User: What is the target?

Advisor: It is a SET domain-containing protein-lysine N-methyltransferase from Acidiferrobacter, possibly just one domain of it.

User: I have its sequence and a 74-residue minibinder. Where do they meet?

Target: MIYVRESPQHGRGVFAGECIAAGTTLIRFGGPLLMRAQVDFGDYHLQVGDDLYLGPSGAADDFVNHSCAPNAGFADGLALKALRDIAAHEEITWDYSCAIDEADFPGFPCACGAVSCRGLVRSFRHLEPTVRERLRPWALPYLRDRYRA

Starting binder: MKEELKKFFENIPEVMFDEFEKNKDKSKEEFMEIADKMFDKLEKKFTDPEEKKEIKKYRRFFKSAIFLYHKANN

Predicted starting complex, target first:
């Protein structure tokens, strides 16, 4: 269903092996559960709570890339689901702001190429209100619950 | 906390954008080393435990931003 593609020139990404219908579970995020103080922030990490992160899983979930116009989002716990039909060999992406909520996270520049690219990926709390409302249904549960309007 | 350090933290987003521009052609590892050296200097200069705690916090988030930047922009 999905595959990792890697190249010295383009890095790693996760891609659809076949057409995938909207609502399909694509991948489940895993890895060791770490307190913030235990996290190596120079390695794969995913914030899953206020002081709680997943570390590297060693599996495909580590390699799913960011887009400001993603085709996937979190709907059931750590399961990433297709937001729409995904064509064969299309790259699977999610919005990284959907799993970051640290008041002092500085953000990073983005050039994902989407027409709607925000230019800057920030903590969920720092997104423009309309962007946050649009993304909230696809954010990790702790964020979806926290920012329930 | 000393006013000098407080101002540095208030300007972290601008500092971060400047560092990304300066280091856009460097490897993730090289950029991480530059960040660590910057925060090493701060920890050496500011010895109060509360100040060190804040410096360590921002070091973590700076490094998180560097990692995610390189992952997101391949």
């Amino acid at each position: 269903m999905i595959y990792v593609r890697e190249s010295p020139q383009h890095g790693r990404g996760v891609f659809a092996g076949e057409c995938i219908a909207a609502g399909t579970t694509l991948i489940r995020f895993g890895g060791p559960l770490l307190m913030r103080a235990q996290v190596d922030f120079g390695d794969y990490h995913l914030q899953v709570g206020d002081d709680l992160y997943l570390g590297p899983s060693g599996a495909a979930d580590d390699f799913v890339n960011h887009s400001c116009a993603p085709n996937a989002g979190f709907a059931d716990g750590l399961a990433l689901k297709a937001l729409r039909d995904i064509a064969a060999h299309e790259e699977i992406t999610w919005d990284y702001s959907c799993a970051i909520d640290e008041a002092d996270f500085p953000g990073f520049p983005c050039a994902c190429g989407a027409v709607s690219c925000r230019g800057l990926v920030r903590s969920f709390r720092h997104l423009e209100p309309t962007v946050r409302e649009r993304l909230r249904p696809w954010a990790l549960p702790y964020l979806r619950d926290r920012y329930r309007a | 906390m000393k006013e000098e350090l407080k101002k540095f933290f208030e300007n972290i987003p601008e500092v971060m954008f400047d560092e990304f521009e300066k280091n856009k052609d460097k490897s993730k590892e090289e950029f991480m080393e530059i960040a660590d050296k910057m925060f090493d200097k701060l920890e050496k200069k500011f010895t109060d435990p509360e100040e060190k705690k804040e410096i360590k916090k921002y070091r973590r988030f700076f490094k998180s931003a560097i990692f995610l930047y390189h992952k997101a922009n391949n």

Advisor: The binder's third helix lies against a site made largely of loops, including the target's Phe41 to His45 and Ile100 to Cys112. All structures and binding effects here are computed, not measured in a laboratory. Each step modifies the template, the best design so far.

User: Binder Ser64 touches the target's Phe41 and Phe105 and hydrogen-bonds to His45. What does Ser64 to Trp do?

Advisor: Predicted binding is improved, and this becomes the template. The indole rests against the target's His45, Tyr53, Ile100 and Phe105, probably filling a hydrophobic hollow that serine leaves mostly empty.

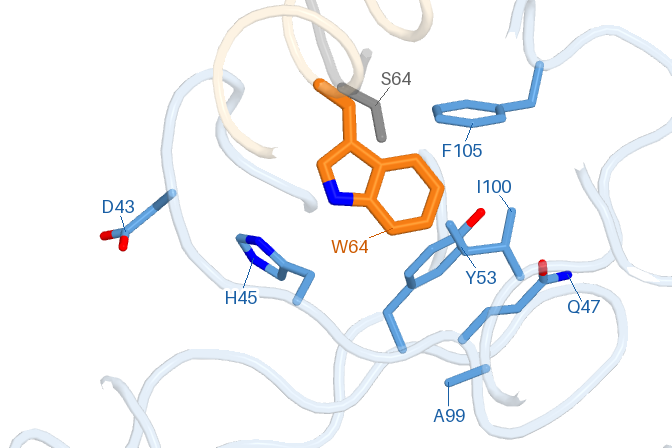
Ser64 to Trp, old side chain gray and new orange, with target residues including His45, Tyr53, Ile100 and Phe105 in blue. Throughout, dashed lines are the polar contacts of just the one model drawn; the discussion ignores those that don't recur across predictions.

User: Met32, in the second helix, only grazes the target's Gly42. What about Met32 to Leu?

Advisor: Predicted binding is unchanged, so the template stays. Leucine makes no lasting target contact, suggesting that methionine's contributes little.

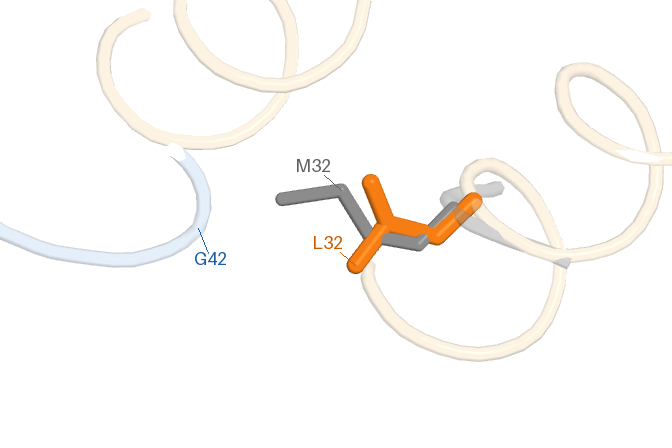
Met32 to Leu beside target Gly42.

User: Lys71 lies against the target's Tyr44 and Phe63, and hydrogen-bonds to Asn65 and the backbone of Arg12 and Phe63. And Lys71 to Gln?

Advisor: The swap is predicted to be harmless, but is not kept. Glutamine retains the Asn65 bond and touches Tyr44 and Tyr96, so a positive charge seems dispensable.

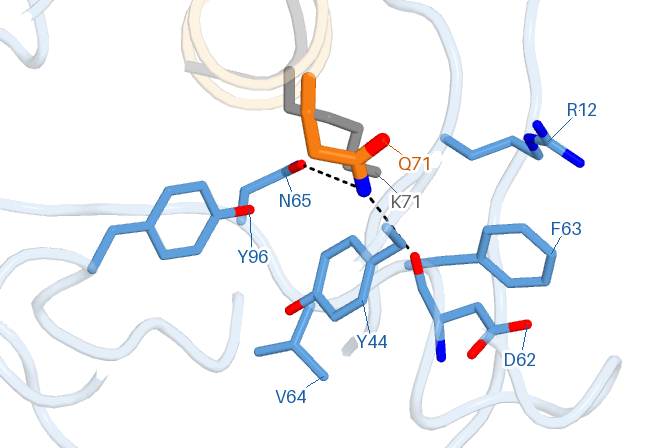
Lys71 to Gln among target Arg12, Tyr44, Phe63, Asn65 and Tyr96.

User: This step combines Ala65 to Tyr, Phe67 to Leu and Ala72 to Leu. On the target, Ala65 touches Phe105, Phe67 covers Gly42, Asp43 and Tyr44, and Ala72 meets His66 and Phe108.

Advisor: Predicted binding is greatly reduced. Tyr65 reaches the target's Phe108 and Pro109, Leu67 keeps the same partners, and Leu72 gains neighbors, but the binder's first helix loses contacts with Pro106 and Phe108. Enlarging the alanines may crowd the interface, though no single swap can be blamed.

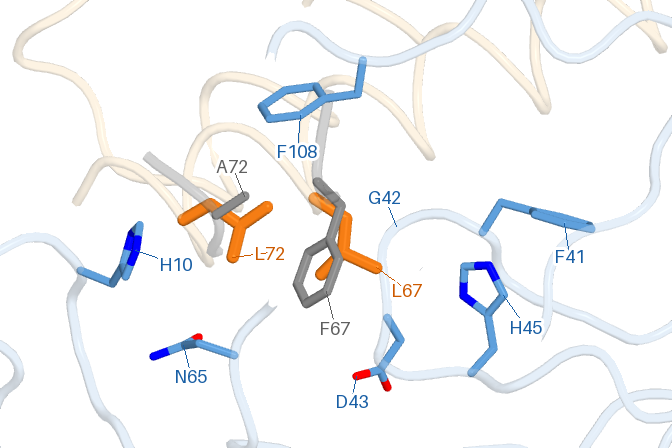
Phe67 to Leu and Ala72 to Leu near target Gly42, Asp43, Asn65 and Phe108.

User: What about Phe67 to Lys alone, over that same Gly42 to Tyr44 loop?

Advisor: It is predicted to diminish binding. Lysine touches the same three target residues but forms no salt bridge with Asp43, so its charge may be partly buried without compensation.

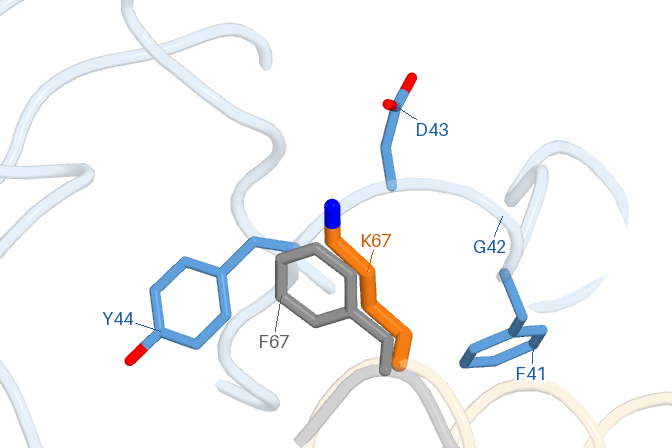
Phe67 to Lys beside target Gly42, Asp43 and Tyr44.

User: Phe20, in the first helix, sits on the target's Phe108 and Pro109. How does Phe20 to Leu fare?

Advisor: It is predicted to boost binding and joins the template. Leucine touches only Pro109, while binder Phe17 now reaches target Phe108 and binder Ala65 reaches Pro106. The smaller side chain may let its neighbors settle closer.

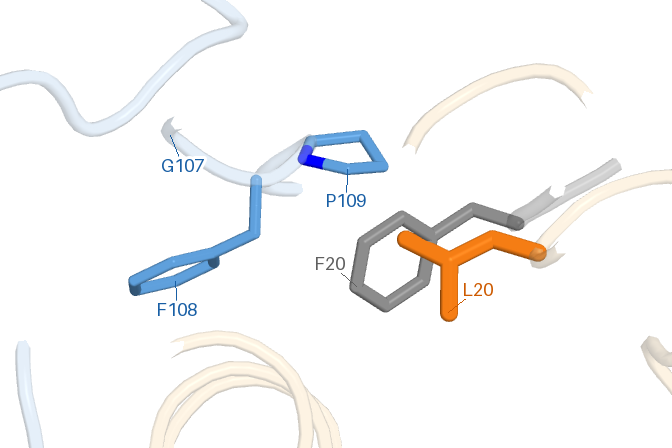
Phe20 to Leu near target Phe108 and Pro109.

User: Phe67 still covers the target's Gly42 to Tyr44. What does Phe67 to Arg do?

Advisor: Predicted binding is reduced. Arginine hydrogen-bonds to the Gly42 backbone but gives up Tyr44. Together with lysine, it suggests that this spot dislikes long, positive side chains despite the nearby Asp43.

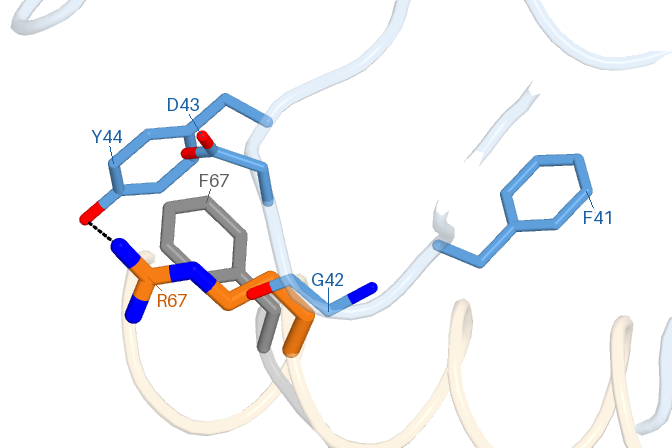
Phe67 to Arg beside target Gly42, Asp43 and Tyr44.

User: Phe61 contacts the target's Phe41, Glu102, Asp104 and Phe105. And Phe61 to Leu?

Advisor: That leaves predicted binding unchanged, and the template keeps phenylalanine. Leucine holds every partner except Phe41, so nonpolar bulk may suffice without a ring.

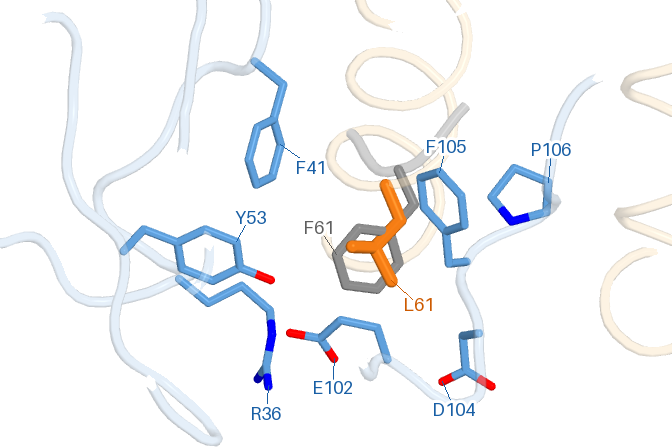
Phe61 to Leu among target Phe41, Glu102, Asp104 and Phe105.

User: Consider Pro13 to Arg, Phe67 to Pro and Leu68 to Met together. Pro13 brushes the target's Pro106, Phe67 covers its usual loop, and Leu68 meets Tyr96, Phe105 and Phe108.

Advisor: The combination is predicted to be harmful. Arg13 touches the target's Leu120 but approaches the similarly charged Arg122, and Met68 trades Phe105 for Ile100. Pro67 keeps the loop contacts, though proline can strain a helix. Any of these could contribute.

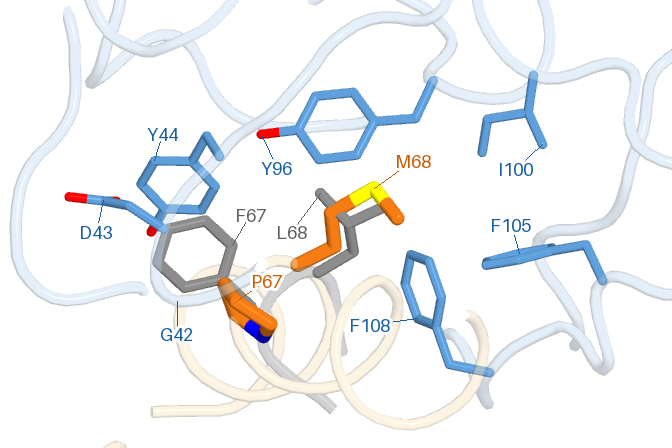
Leu68 to Met and Phe67 to Pro near target Gly42, Tyr44, Tyr96 and Phe108.

User: What if Phe67 to Val is the only swap, against the target's Gly42, Asp43 and Tyr44?

Advisor: Predicted binding is unchanged, and the template stands. Valine keeps all three contacts, and binder Leu68 gains the target's Tyr44 and Ile100. A compact nonpolar group appears sufficient.

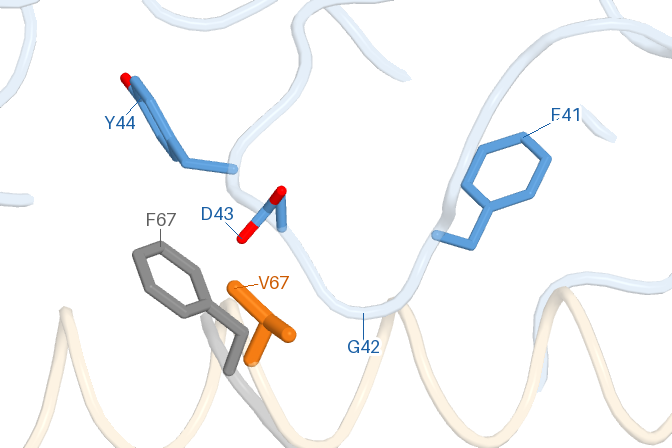
Phe67 to Val beside target Gly42, Asp43 and Tyr44.

User: Phe61 lies between the target's Phe41, Phe105, Glu102 and Asp104. How about Phe61 to Lys?

Advisor: This is predicted to diminish binding. Lysine forms salt bridges with both acids, but leaves Phe105 and approaches the target's positive Arg36, while binder Lys57 loses its bridge to Asp104. The new ion pairs probably fail to repay those costs.

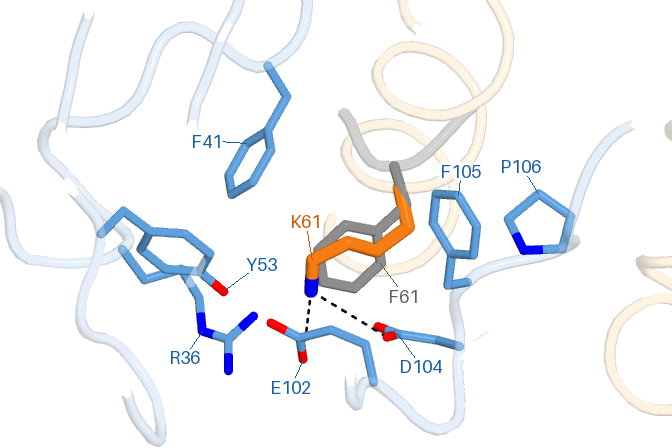
Phe61 to Lys among target Arg36, Glu102, Asp104 and Phe105.

User: Take Met16 to Ser, Arg60 to Glu and Ala65 to Tyr. On the target, Met16 touches Pro106, Arg60 meets Phe41 and hydrogen-bonds to the Arg36 and Val39 backbone, and Ala65 contacts Phe105 and Pro106.

Advisor: Predicted binding is sharply reduced, and the binder shifts position. Ser16 loses contact, Glu60 exchanges the backbone bonds for a salt bridge with Arg36, and Tyr65 lands on Phe108 and Pro109. Both sets containing Tyr65 fare much worse, which makes it a suspect, but it is never tested alone.

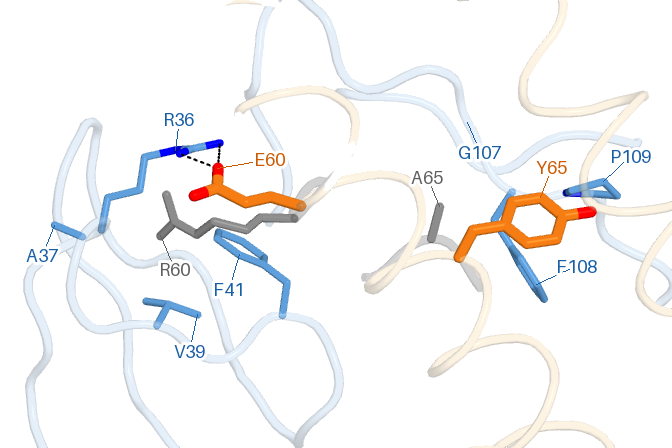
Arg60 to Glu and Ala65 to Tyr near target Arg36, Val39, Phe108 and Pro109.

User: Ala72 nestles against the target's His66 and Phe108. What happens with Ala72 to Tyr?

Advisor: The swap is predicted to be harmful. Tyrosine reaches Cys110 and Cys112, bonding to the latter's backbone, but leaves Phe108, and binder Asn73 loses its hydrogen bond to Pro109. The ring may be too large for alanine's niche.

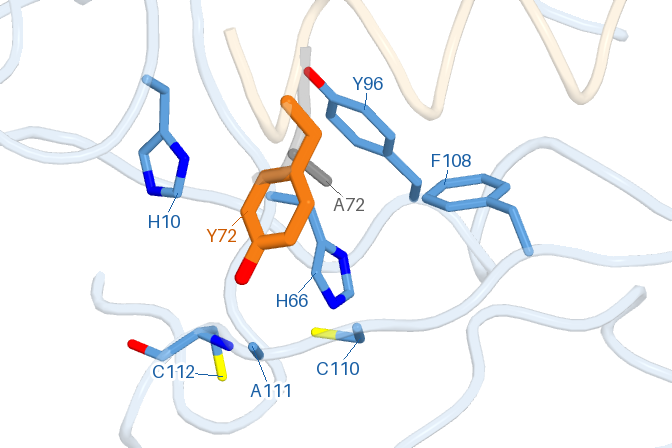
Ala72 to Tyr among target His66, Phe108, Cys110 and Cys112.

User: Trp64 now touches the target's Phe41, His45, Tyr53, Ile100 and Phe105, and hydrogen-bonds to the His45 backbone. And Trp64 to Phe?

Advisor: Predicted binding is greatly reduced. Phenylalanine keeps the other contacts but misses Tyr53 and cannot donate that hydrogen bond. Tryptophan's reach and ring NH probably both matter.

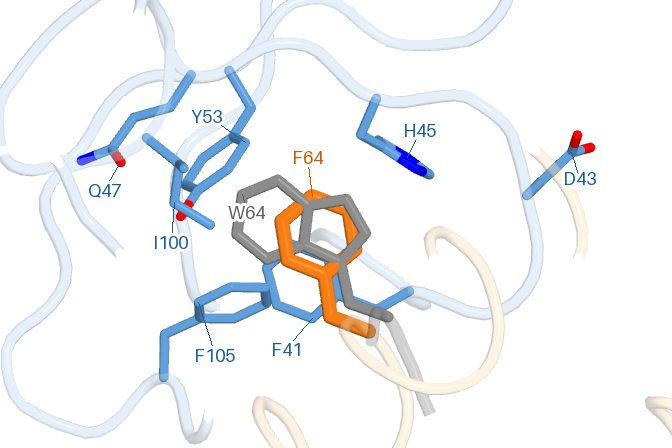
Trp64 to Phe among target Phe41, His45, Tyr53, Ile100 and Phe105.

User: What about Phe31 to Gln, Tyr58 to His and Phe67 to Val together? Phe31 has no lasting target contact, Tyr58 touches and hydrogen-bonds to target Asp104, and Phe67 covers Gly42 to Tyr44.

Advisor: Predicted binding is improved, and all three enter the template. Gln31 stays off the target, His58 touches Asp104 without the hydrogen bond, and Val67 keeps its loop contacts as binder Leu68 again gains Tyr44 and Ile100. Valine alone is neutral, so the other swaps or the combination presumably matter, but the contacts do not show how.

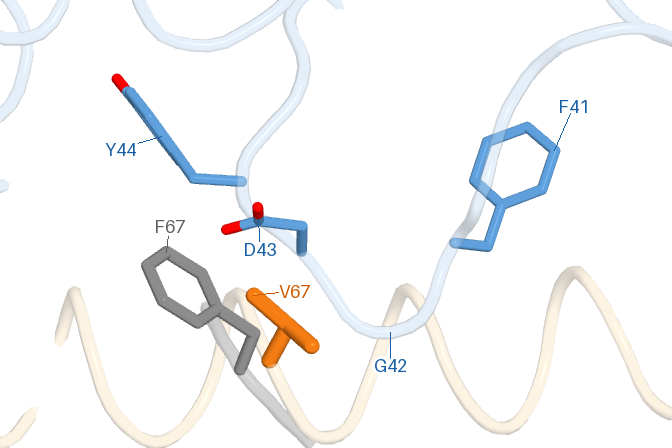
Phe67 to Val, one of this step's swaps, beside target Gly42, Asp43 and Tyr44.

User: Binder Phe62 only skims the target's Pro106. What does Phe62 to Leu do?

Advisor: It is predicted to diminish binding and is dropped. Leucine skims Pro106 too, so the contacts offer no explanation. Phenylalanine might support the binder's own fold.

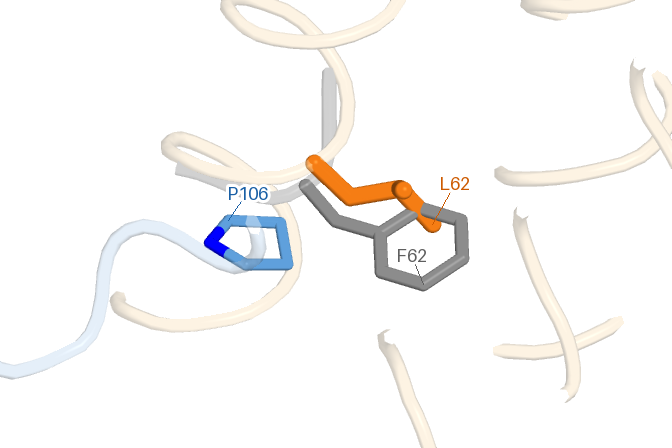
Phe62 to Leu beside target Pro106.

User: Which design is best overall?

Advisor: The template carrying Phe20 to Leu, Phe31 to Gln, Tyr58 to His, Ser64 to Trp and Phe67 to Val. Its predicted binding is greatly improved over the start, with a confidently modelled interface.

Final binder: MKEELKKFFENIPEVMFDELEKNKDKSKEEQMEIADKMFDKLEKKFTDPEEKKEIKKHRRFFKWAIVLYHKANN

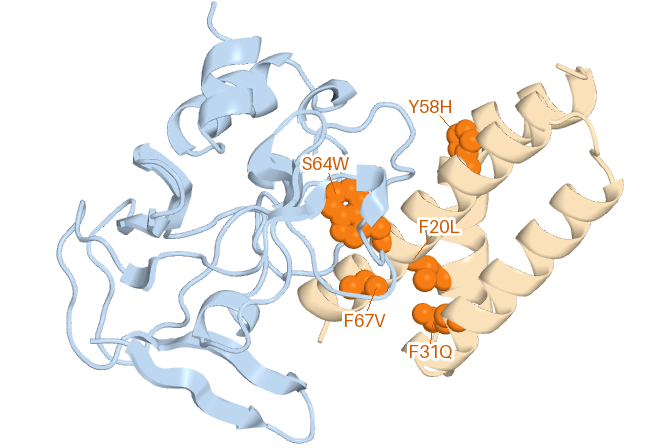
The final complex, target pale blue and binder pale orange, with side chains that differ from the start as orange spheres.

User: What does this target want from a binder?

Advisor: The predictions favor an interface carried by the third helix, centered on Trp64, which reaches the target's Tyr53 and bonds to the His45 backbone. Around it they favor nonpolar side chains: phenylalanine or leucine at binder position 61, valine or phenylalanine at 67, and leucine at 20, against target Pro109. Position 71 accepts lysine or glutamine.

The best design also keeps Leu68 among the target's aromatic rings, Lys57 paired with target Asp104, and Arg60 and Asn73 bonded to target backbone, though none is tested alone.

The predictions argue against lysine at 61, positive residues at 67, phenylalanine at 64, leucine at 62, and bulk at 72 and possibly 65. Nearby acids on this target do not make an added positive charge a good trade for nonpolar contact.